Biochemist: A tyrosine stands out in this site, among helical isoleucines and charged side chains. It belongs to our target, a Mor transcription activator domain-containing protein from Gammaproteobacteria.

Target: MVIEIIAIIGLNSTMKLIKSFGGTTFPIGKGIRFLGGPNAKRLRTILSDAEIKELSIYFAGVPLYLPRCDRVLREIRNRVFLKEYHAMRQAGASSLKCMRELPPKYGVTDRYGWDLLKKHRELVKSTGSVK

Starting 78-residue minibinder: MSEEARRALEEALRVGREEAERLLKKVDLSPLSRAFFRRVVRVLATIFSDFSPEEIRRLVREALRTVMYLDRARRAAQ

Here is the predicted structure of the unmutated complex.
């Protein structure tokens, strides 16, 4: 179910949702009754109106099962961060341009982003190329 | 390095799309749910692009079960 939520509101907003409501089952309704109601108000502390509306389209009348999976989601975020970094580098962007744009996009500090790149480079070197 | 990652991503997207279309021929889903399933498959293939083709196919099949559950629940709520 987490992947389906990511497909609707994106990884960053899904992480906020899991951080705030992980380990719970969150009711999602449909239409104006839900969007103006107390459960949508709780979501507005972390999600935009557009994101909440999108959830209501796909999950109307179905509870969200929100596991406590903060660590797993952080690993997914780091993986997607690295994929985007390398895609931007392949397209000609400098590492400084990437690191200006990507850490804010993924909700991490610049230092965390640079540390992540360092750890990845060290991992790639230690596993080597099989050839 | 980024060339290999790009190839892996393109392959994962292809494998996911092919499995999704194969499965969609066998199921009764609303147009909304079919579009949603394709969107979910693109996301899972992107996240798990380093997985083997068979692992990606397994994730696509599991995603379909969730999408079918939501489709039935939406129909019942209407």
């Amino acid at each position: 179910m987490v992947i389906e939520i990511i497909a609707i509101i994106g990884l960053n907003s899904t992480m906020k949702l899991i951080k705030s409501f992980g380990g719970t089952t969150f009711p999602i309704g449909k239409g104006i009754r839900f969007l103006g109601g107390p459960n949508a108000k709780r979501l507005r502390t972390i999600l935009s109106d557009a994101e909440i509306k999108e959830l209501s389209i796909y999950f109307a009348g179905v509870p969200l099962y929100l596991p406590r999976c903060d660590r797993v989601l952080r690993e997914i975020r780091n993986r997607v961060f690295l994929k985007e970094y390398h895609a931007m580098r392949q397209a000609g962007a400098s590492s400084l341009k990437c690191m200006r744009e990507l850490p804010p996009k993924y909700g991490v500090t610049d230092r965390y982003g640079w540390d992540l790149l360092k750890k990845h480079r060290e991992l790639v070197k230690s596993t080597g190329s099989v050839k | 390095m980024s060339e290999e990652a790009r190839r892996a991503l393109e392959e994962a997207l292809r494998v996911g799309r092919e499995e999704a279309e194969r499965l969609l021929k066998k199921v009764d889903l609303s147009p909304l749910s079919r579009a949603f399933f394709r969107r979910v498959v693109r996301v899972l293939a992107t996240i798990f692009s380093d997985f083997s083709p068979e692992e990606i196919r397994r994730l696509v099949r599991e995603a379909l079960r969730t999408v079918m559950y939501l489709d039935r629940a939406r129909r019942a709520a209407q």

Structural biologist: That is the target's Tyr58. Every structure here is computed, and every binding outcome is inferred from those models without measurement.

Biochemist: If S2A, S49T, A73D and Q78R go into the binder, is the complex more or less stable?

Structural biologist: Much less stable, the prediction says. Binder Ser2 originally rests on target His86 and Gln90, and Ser49 hydrogen-bonds to target Lys83. Asp73 might bring charge beside the target's nonpolar Val62, but without a reliable pose the cause stays open.

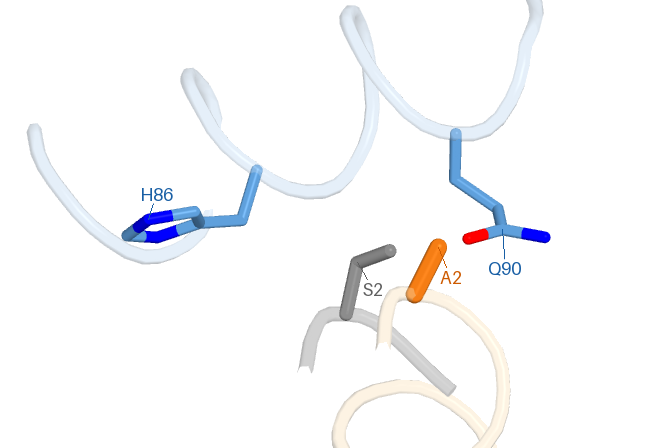
S2A overlaid on the earlier pose near target His86 and Gln90, with the old side chain gray, the new orange and target residues blue. In every panel, a dashed line is a polar contact in that particular model; the text counts only contacts that most of the models share.

Biochemist: Does a variant with R39E, L70I, A73V and R74H retain less affinity than the working design?

Structural biologist: Yes, far less is predicted, and no pose is convincing. Binder Arg39, in helix 2, forms a salt bridge with target Glu54 and hydrogen-bonds to the backbone of target Ala7 and Ile8. Glutamate plausibly turns that attraction into repulsion, though three other mutations accompany it.

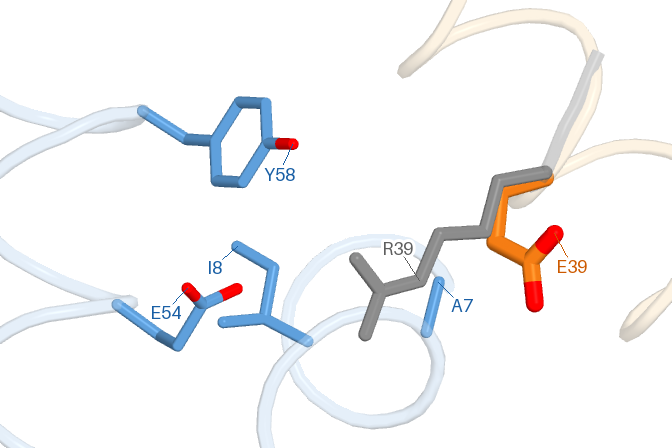
R39E overlaid on the earlier pose near target Ala7, Ile8 and Glu54.

Biochemist: Do F36Y, R39L, A63L and A73P favour binding or disfavour it?

Structural biologist: They strongly disfavour it in the model, leaving no dependable pose. Binder Phe36 normally lies against target Glu4, Ile8 and Tyr58, where an added hydroxyl may fit poorly. Leucine cannot make Arg39's polar bonds, and proline could disrupt helix 3.

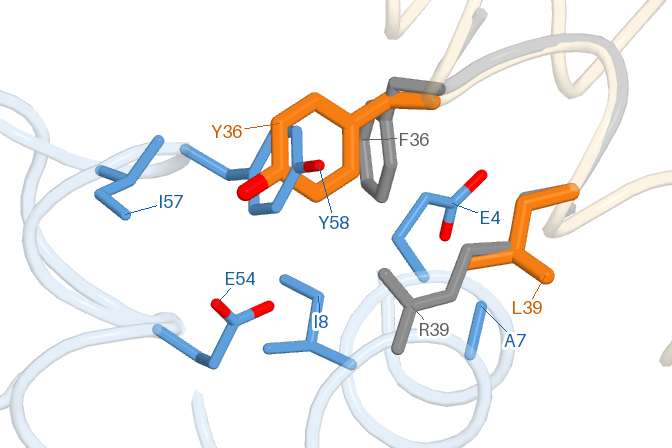
F36Y and R39L overlaid on the earlier pose near target Ile8, Glu54 and Tyr58.

Biochemist: Would V43Y and A77E leave the binder binding any differently?

Structural biologist: Essentially no differently, by prediction, so neither is kept. Binder Tyr43 retains valine's contacts with target Ile6 and Ala7 and also reaches Ile76, suggesting spare room. Binder Glu77 trades a backbone hydrogen bond to target Lys30 for contact with Gly61.

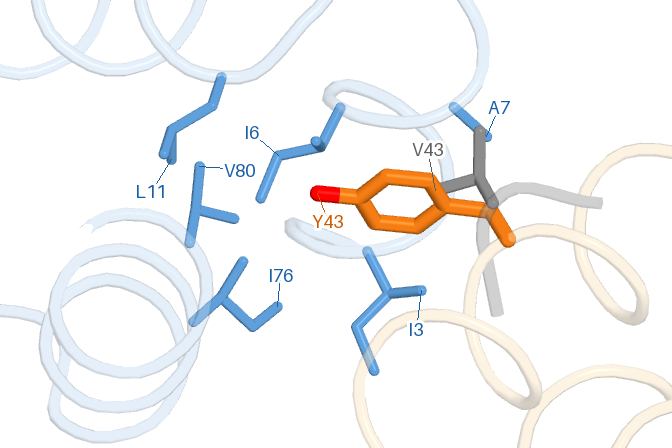
V43Y beside target Ile6, Ala7 and Ile76.

Biochemist: True or false: F36Y, V40I, R74T and Q78I would boost affinity.

Structural biologist: False; predicted affinity falls sharply, and the pose is uncertain. Binder Val40 had touched target Glu4, while Arg74 hydrogen-bonded to the backbone of target Tyr58, probably beyond threonine's reach. Tyr36 is again suspect, but is never tested alone.

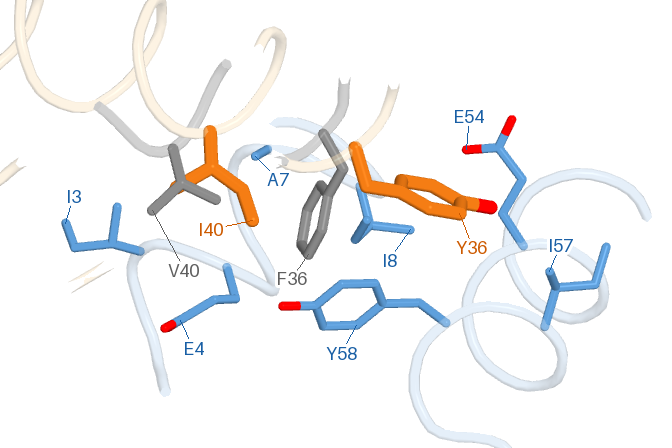
F36Y and V40I near target Glu4, Ile8 and Tyr58.

Biochemist: With F51E and A63G, is the complex more or less stable?

Structural biologist: More stable in the model, and this becomes the working design. Binder loop residue Phe51 had no lasting target contact, whereas glutamate pairs with target Arg79. Binder Gly63, like alanine, only grazes target Glu4. The charge pair may help, but the mutations aren't separated.

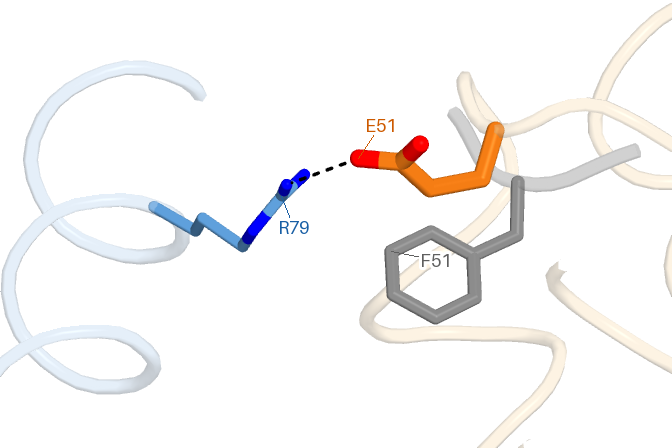
F51E beside target Arg79.

Biochemist: Does the V40F, T46Y, S49E and T66N variant retain less affinity?

Structural biologist: Yes, much less is expected. Binder Phe40 adds contact with target Ile3, Tyr46 leans on target Lys83, and Glu49 turns a hydrogen bond with that lysine into a salt bridge. However, backbone hydrogen bonds between binder Arg39 and target Ile8, and binder Ile47 and target Lys83, disappear. Perhaps the bulkier residues unseat helix 2.

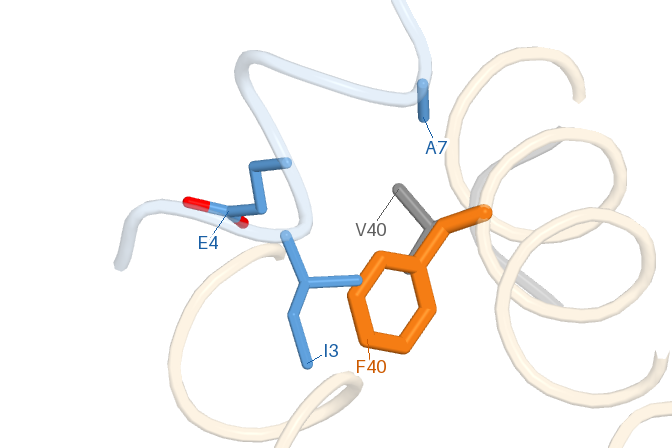
V40F beside target Ile3, Glu4 and Ala7.

Biochemist: Do S2R, R39N, I47F and R74H favour binding or disfavour it?

Structural biologist: They heavily disfavour predicted binding, with no trustworthy pose. Binder Ile47 sits against target Ile76, where a ring might crowd. Asparagine also lacks the length and charge with which Arg39 engages target Glu54.

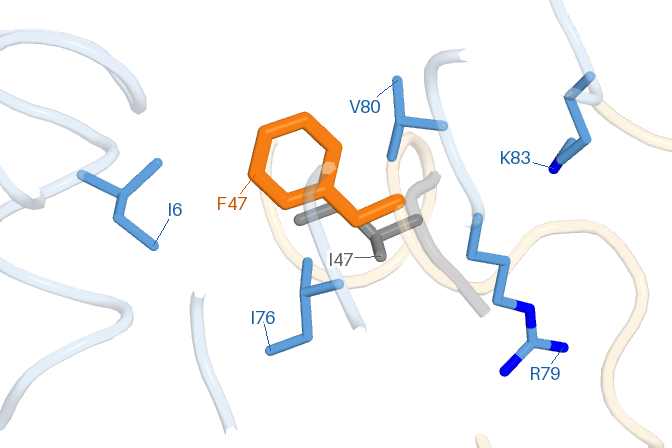
I47F near target Ile76, Arg79 and Lys83.

Biochemist: Would V43T, E55R, L70F and A73L change how it binds?

Structural biologist: Yes, it is predicted to bind more strongly, and all four carry forward. In binder helix 3, Leu70 touched target Phe59; phenylalanine instead covers Met1, Glu4 and Val62. Binder Leu73 reaches target Pro63, Thr43 adds target Ile6, and Arg55 has no steady partner here. Broader nonpolar coverage is a plausible reason.

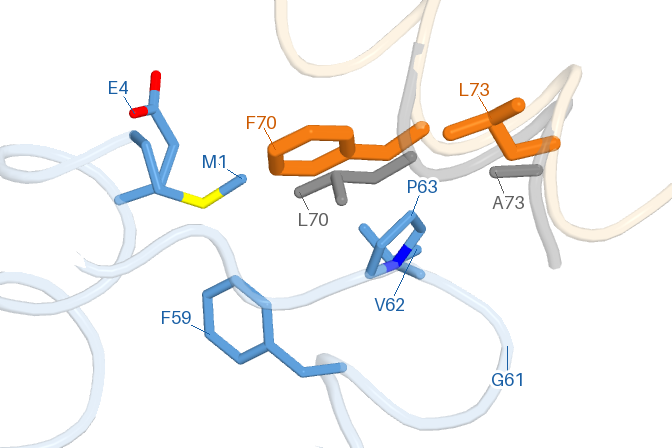
L70F and A73L near target Met1, Val62 and Pro63.

Biochemist: True or false: R39I and D50Y would boost affinity.

Structural biologist: False; computed affinity drops steeply. Binder Ile39 merely touches target Ala7, losing arginine's backbone hydrogen bonds and its bridge to target Glu54. Binder Tyr50 rests on target Lys83, giving up aspartate's bridge to Arg79. Either polar loss could matter.

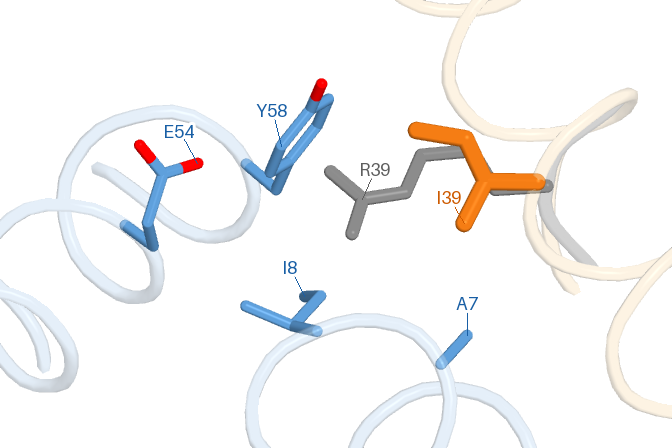
R39I near target Ala7, Ile8 and Glu54.

Biochemist: Would I47S and F48V make the complex more or less stable?

Structural biologist: Far less stable, as modelled, with no clear pose. At the end of binder helix 2, Ile47 and Phe48 cover target Ile76 and Arg79. Shrinking both probably strips away hydrophobic packing.

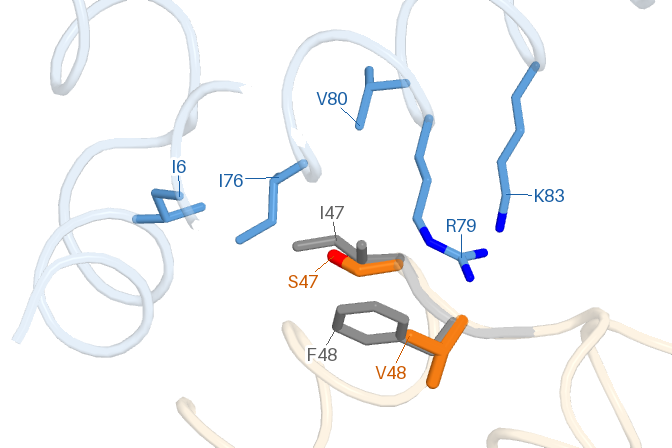
I47S and F48V overlaid on the earlier pose near target Ile76 and Arg79.

Biochemist: Does the L32T, R39Y, D50Y and E51D variant retain less affinity?

Structural biologist: Yes, far less is predicted, and its placement is unresolved. Binder Leu32 had lain against target Tyr58. The tyrosines remove the charges that paired with target Glu54 and Arg79, a likely cost.

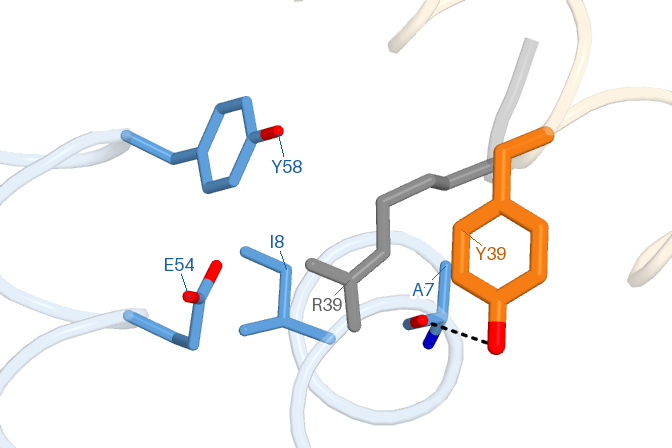
R39Y near target Glu54 and Tyr58.

Biochemist: Do L44A and L64A favour binding or disfavour it?

Structural biologist: Neither, the model suggests, so the working design stands. Binder Ala44 only brushes target Ile3, where leucine packed, and position 64 has no steady target contact either way. Binder Phe48 picks up target Ile76, perhaps compensating.

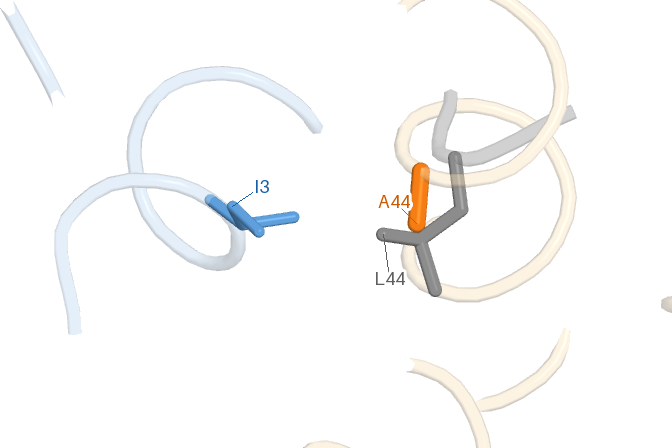
L44A beside target Ile3.

Biochemist: Would A5E, L44A, E51A and L64A together leave it binding differently?

Structural biologist: Yes, more strongly by prediction, giving a new working design. L44A and L64A were neutral as a pair, which points toward A5E or E51A. Yet binder Glu5 has no steady target contact, and Ala51 loses the bridge to target Arg79, so that bridge looks dispensable. Binder Phe48 gains target Glu75 and Ile76, but contacts explain the improvement only partly.

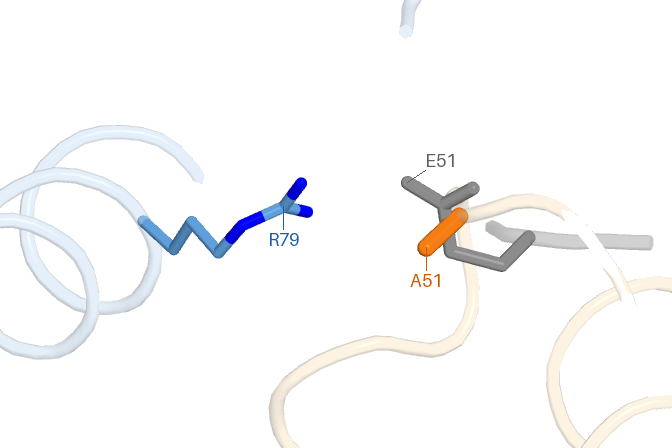
E51A beside target Arg79.

Biochemist: True or false: F36L, E62P, T66A and R74F would boost affinity.

Structural biologist: False; expected affinity plunges, and no pose is credible. Binder Phe36 had spanned target Glu4, Ile8, Tyr58 and Phe59. Proline may distort helix 3, and phenylalanine's side chain cannot replace Arg74's hydrogen bond to the target backbone.

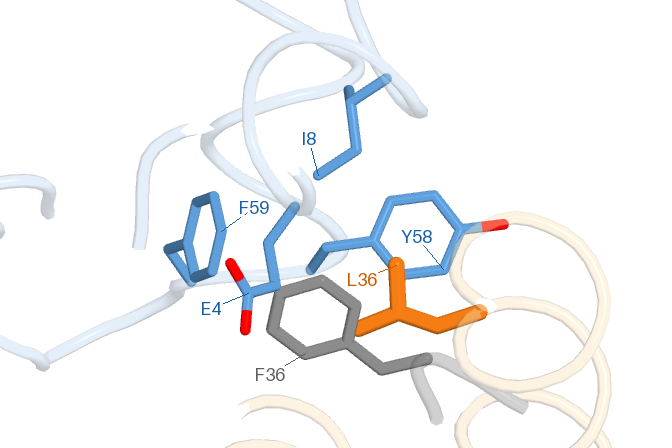
F36L near target Ile8, Tyr58 and Phe59.

Biochemist: With F70V and R74Q, is the complex more or less stable?

Structural biologist: About equally stable in the prediction, and neither is adopted. Binder Val70 loses target Met1 but keeps Phe59 and Val62. Binder Gln74 hydrogen-bonds to the backbone of target Tyr58 and Ala60, suggesting that a neutral donor can serve here.

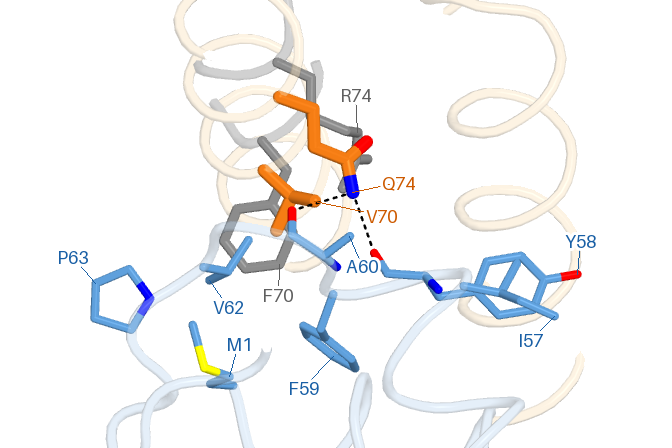
R74Q and F70V near target Tyr58, Ala60 and Val62.

Biochemist: Does the V15L, A44Y, G63L and L73A variant retain less affinity?

Structural biologist: Yes, less is predicted. Binder Leu73 covered target Val62 and Pro63, whereas alanine just skims Gly61. Binder Tyr44 gains packing against target Ile3, while positions 15 and 63 barely engage the target. Uncovering the target's loop is a possible cause.

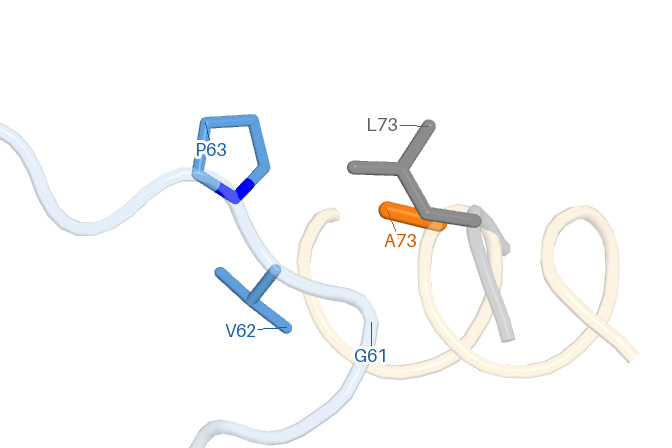
L73A near target Gly61, Val62 and Pro63.

Biochemist: Do F36L and S49N favour binding or disfavour it?

Structural biologist: Neither, it seems from the model, so they aren't kept. Binder Leu36 loses target Glu4 but holds Ile8, Tyr58 and Phe59, and Asn49 preserves the hydrogen bond to target Lys83. F36L alone therefore probably doesn't explain the earlier collapse.

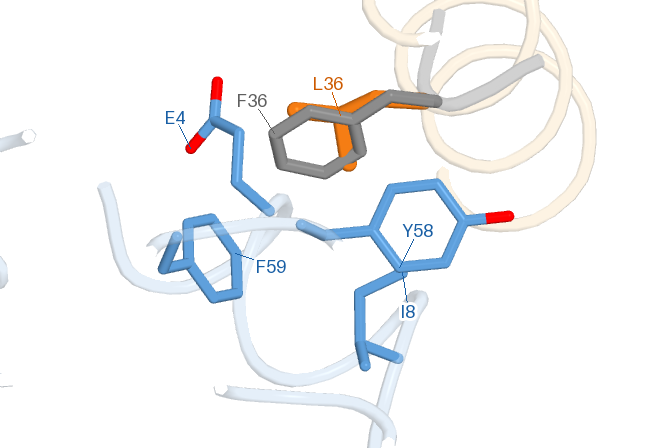
F36L beside target Glu4, Ile8, Tyr58 and Phe59.

Biochemist: Would T43V, R55E, E62S and F70L change how it binds?

Structural biologist: Yes, predicted binding weakens. Binder Arg55 now bridges to target Glu75 in the working design, and glutamate loses that. Binder Val43 drops target Ile6, and Leu70 drops target Met1. Since Val70 also lost Met1 without a net penalty, I suspect position 55 or 43 more.

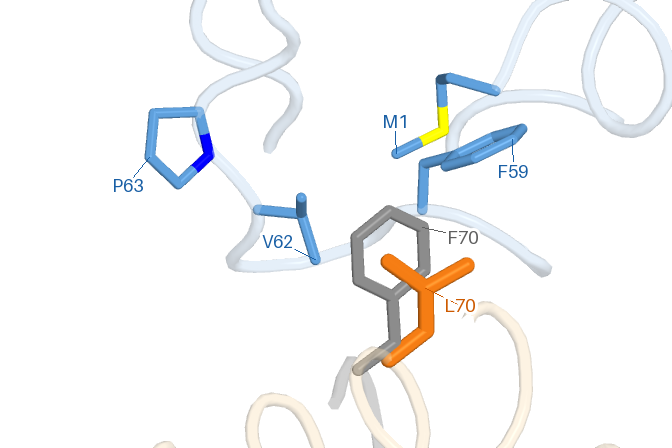
F70L near target Met1, Phe59 and Val62.

Biochemist: Which design comes out best?

Structural biologist: The working design from round 14, predicted to bind far better than the start, with a confidently modelled interface.

Final binder: MSEEERRALEEALRVGREEAERLLKKVDLSPLSRAFFRRVVRTAATIFSDASPERIRRLVREGARTVMYFDRLRRAAQ

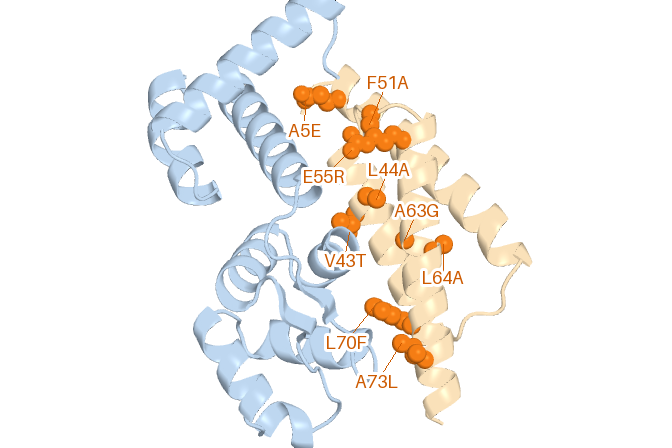
The final complex, target pale blue and binder pale orange, with side chains that differ from the start as orange spheres.

Biochemist: So what does this target want from a binder?

Structural biologist: The predictions favour hydrophobic packing edged by polar anchors. Binder position 36 suits phenylalanine or leucine against target Ile8, Tyr58 and Phe59. Binder Ile47 and Phe48 cover the target's Ile76 region, while nonpolar residues at 70 and 73 cover its Val62 and Pro63.

They also favour binder Arg39 facing target Glu54, Asp50 facing Arg79, and Arg55 facing Glu75. Position 49 suits serine or asparagine for target Lys83, and 74 suits arginine or glutamine for the target's Tyr58 backbone.

Avoid replacing Arg39, shrinking 47 and 48 together, adding bulk at both 40 and 46, or putting proline in helix 3. Each appears only in variants predicted to bind much worse, though mutations tested together leave individual blame uncertain.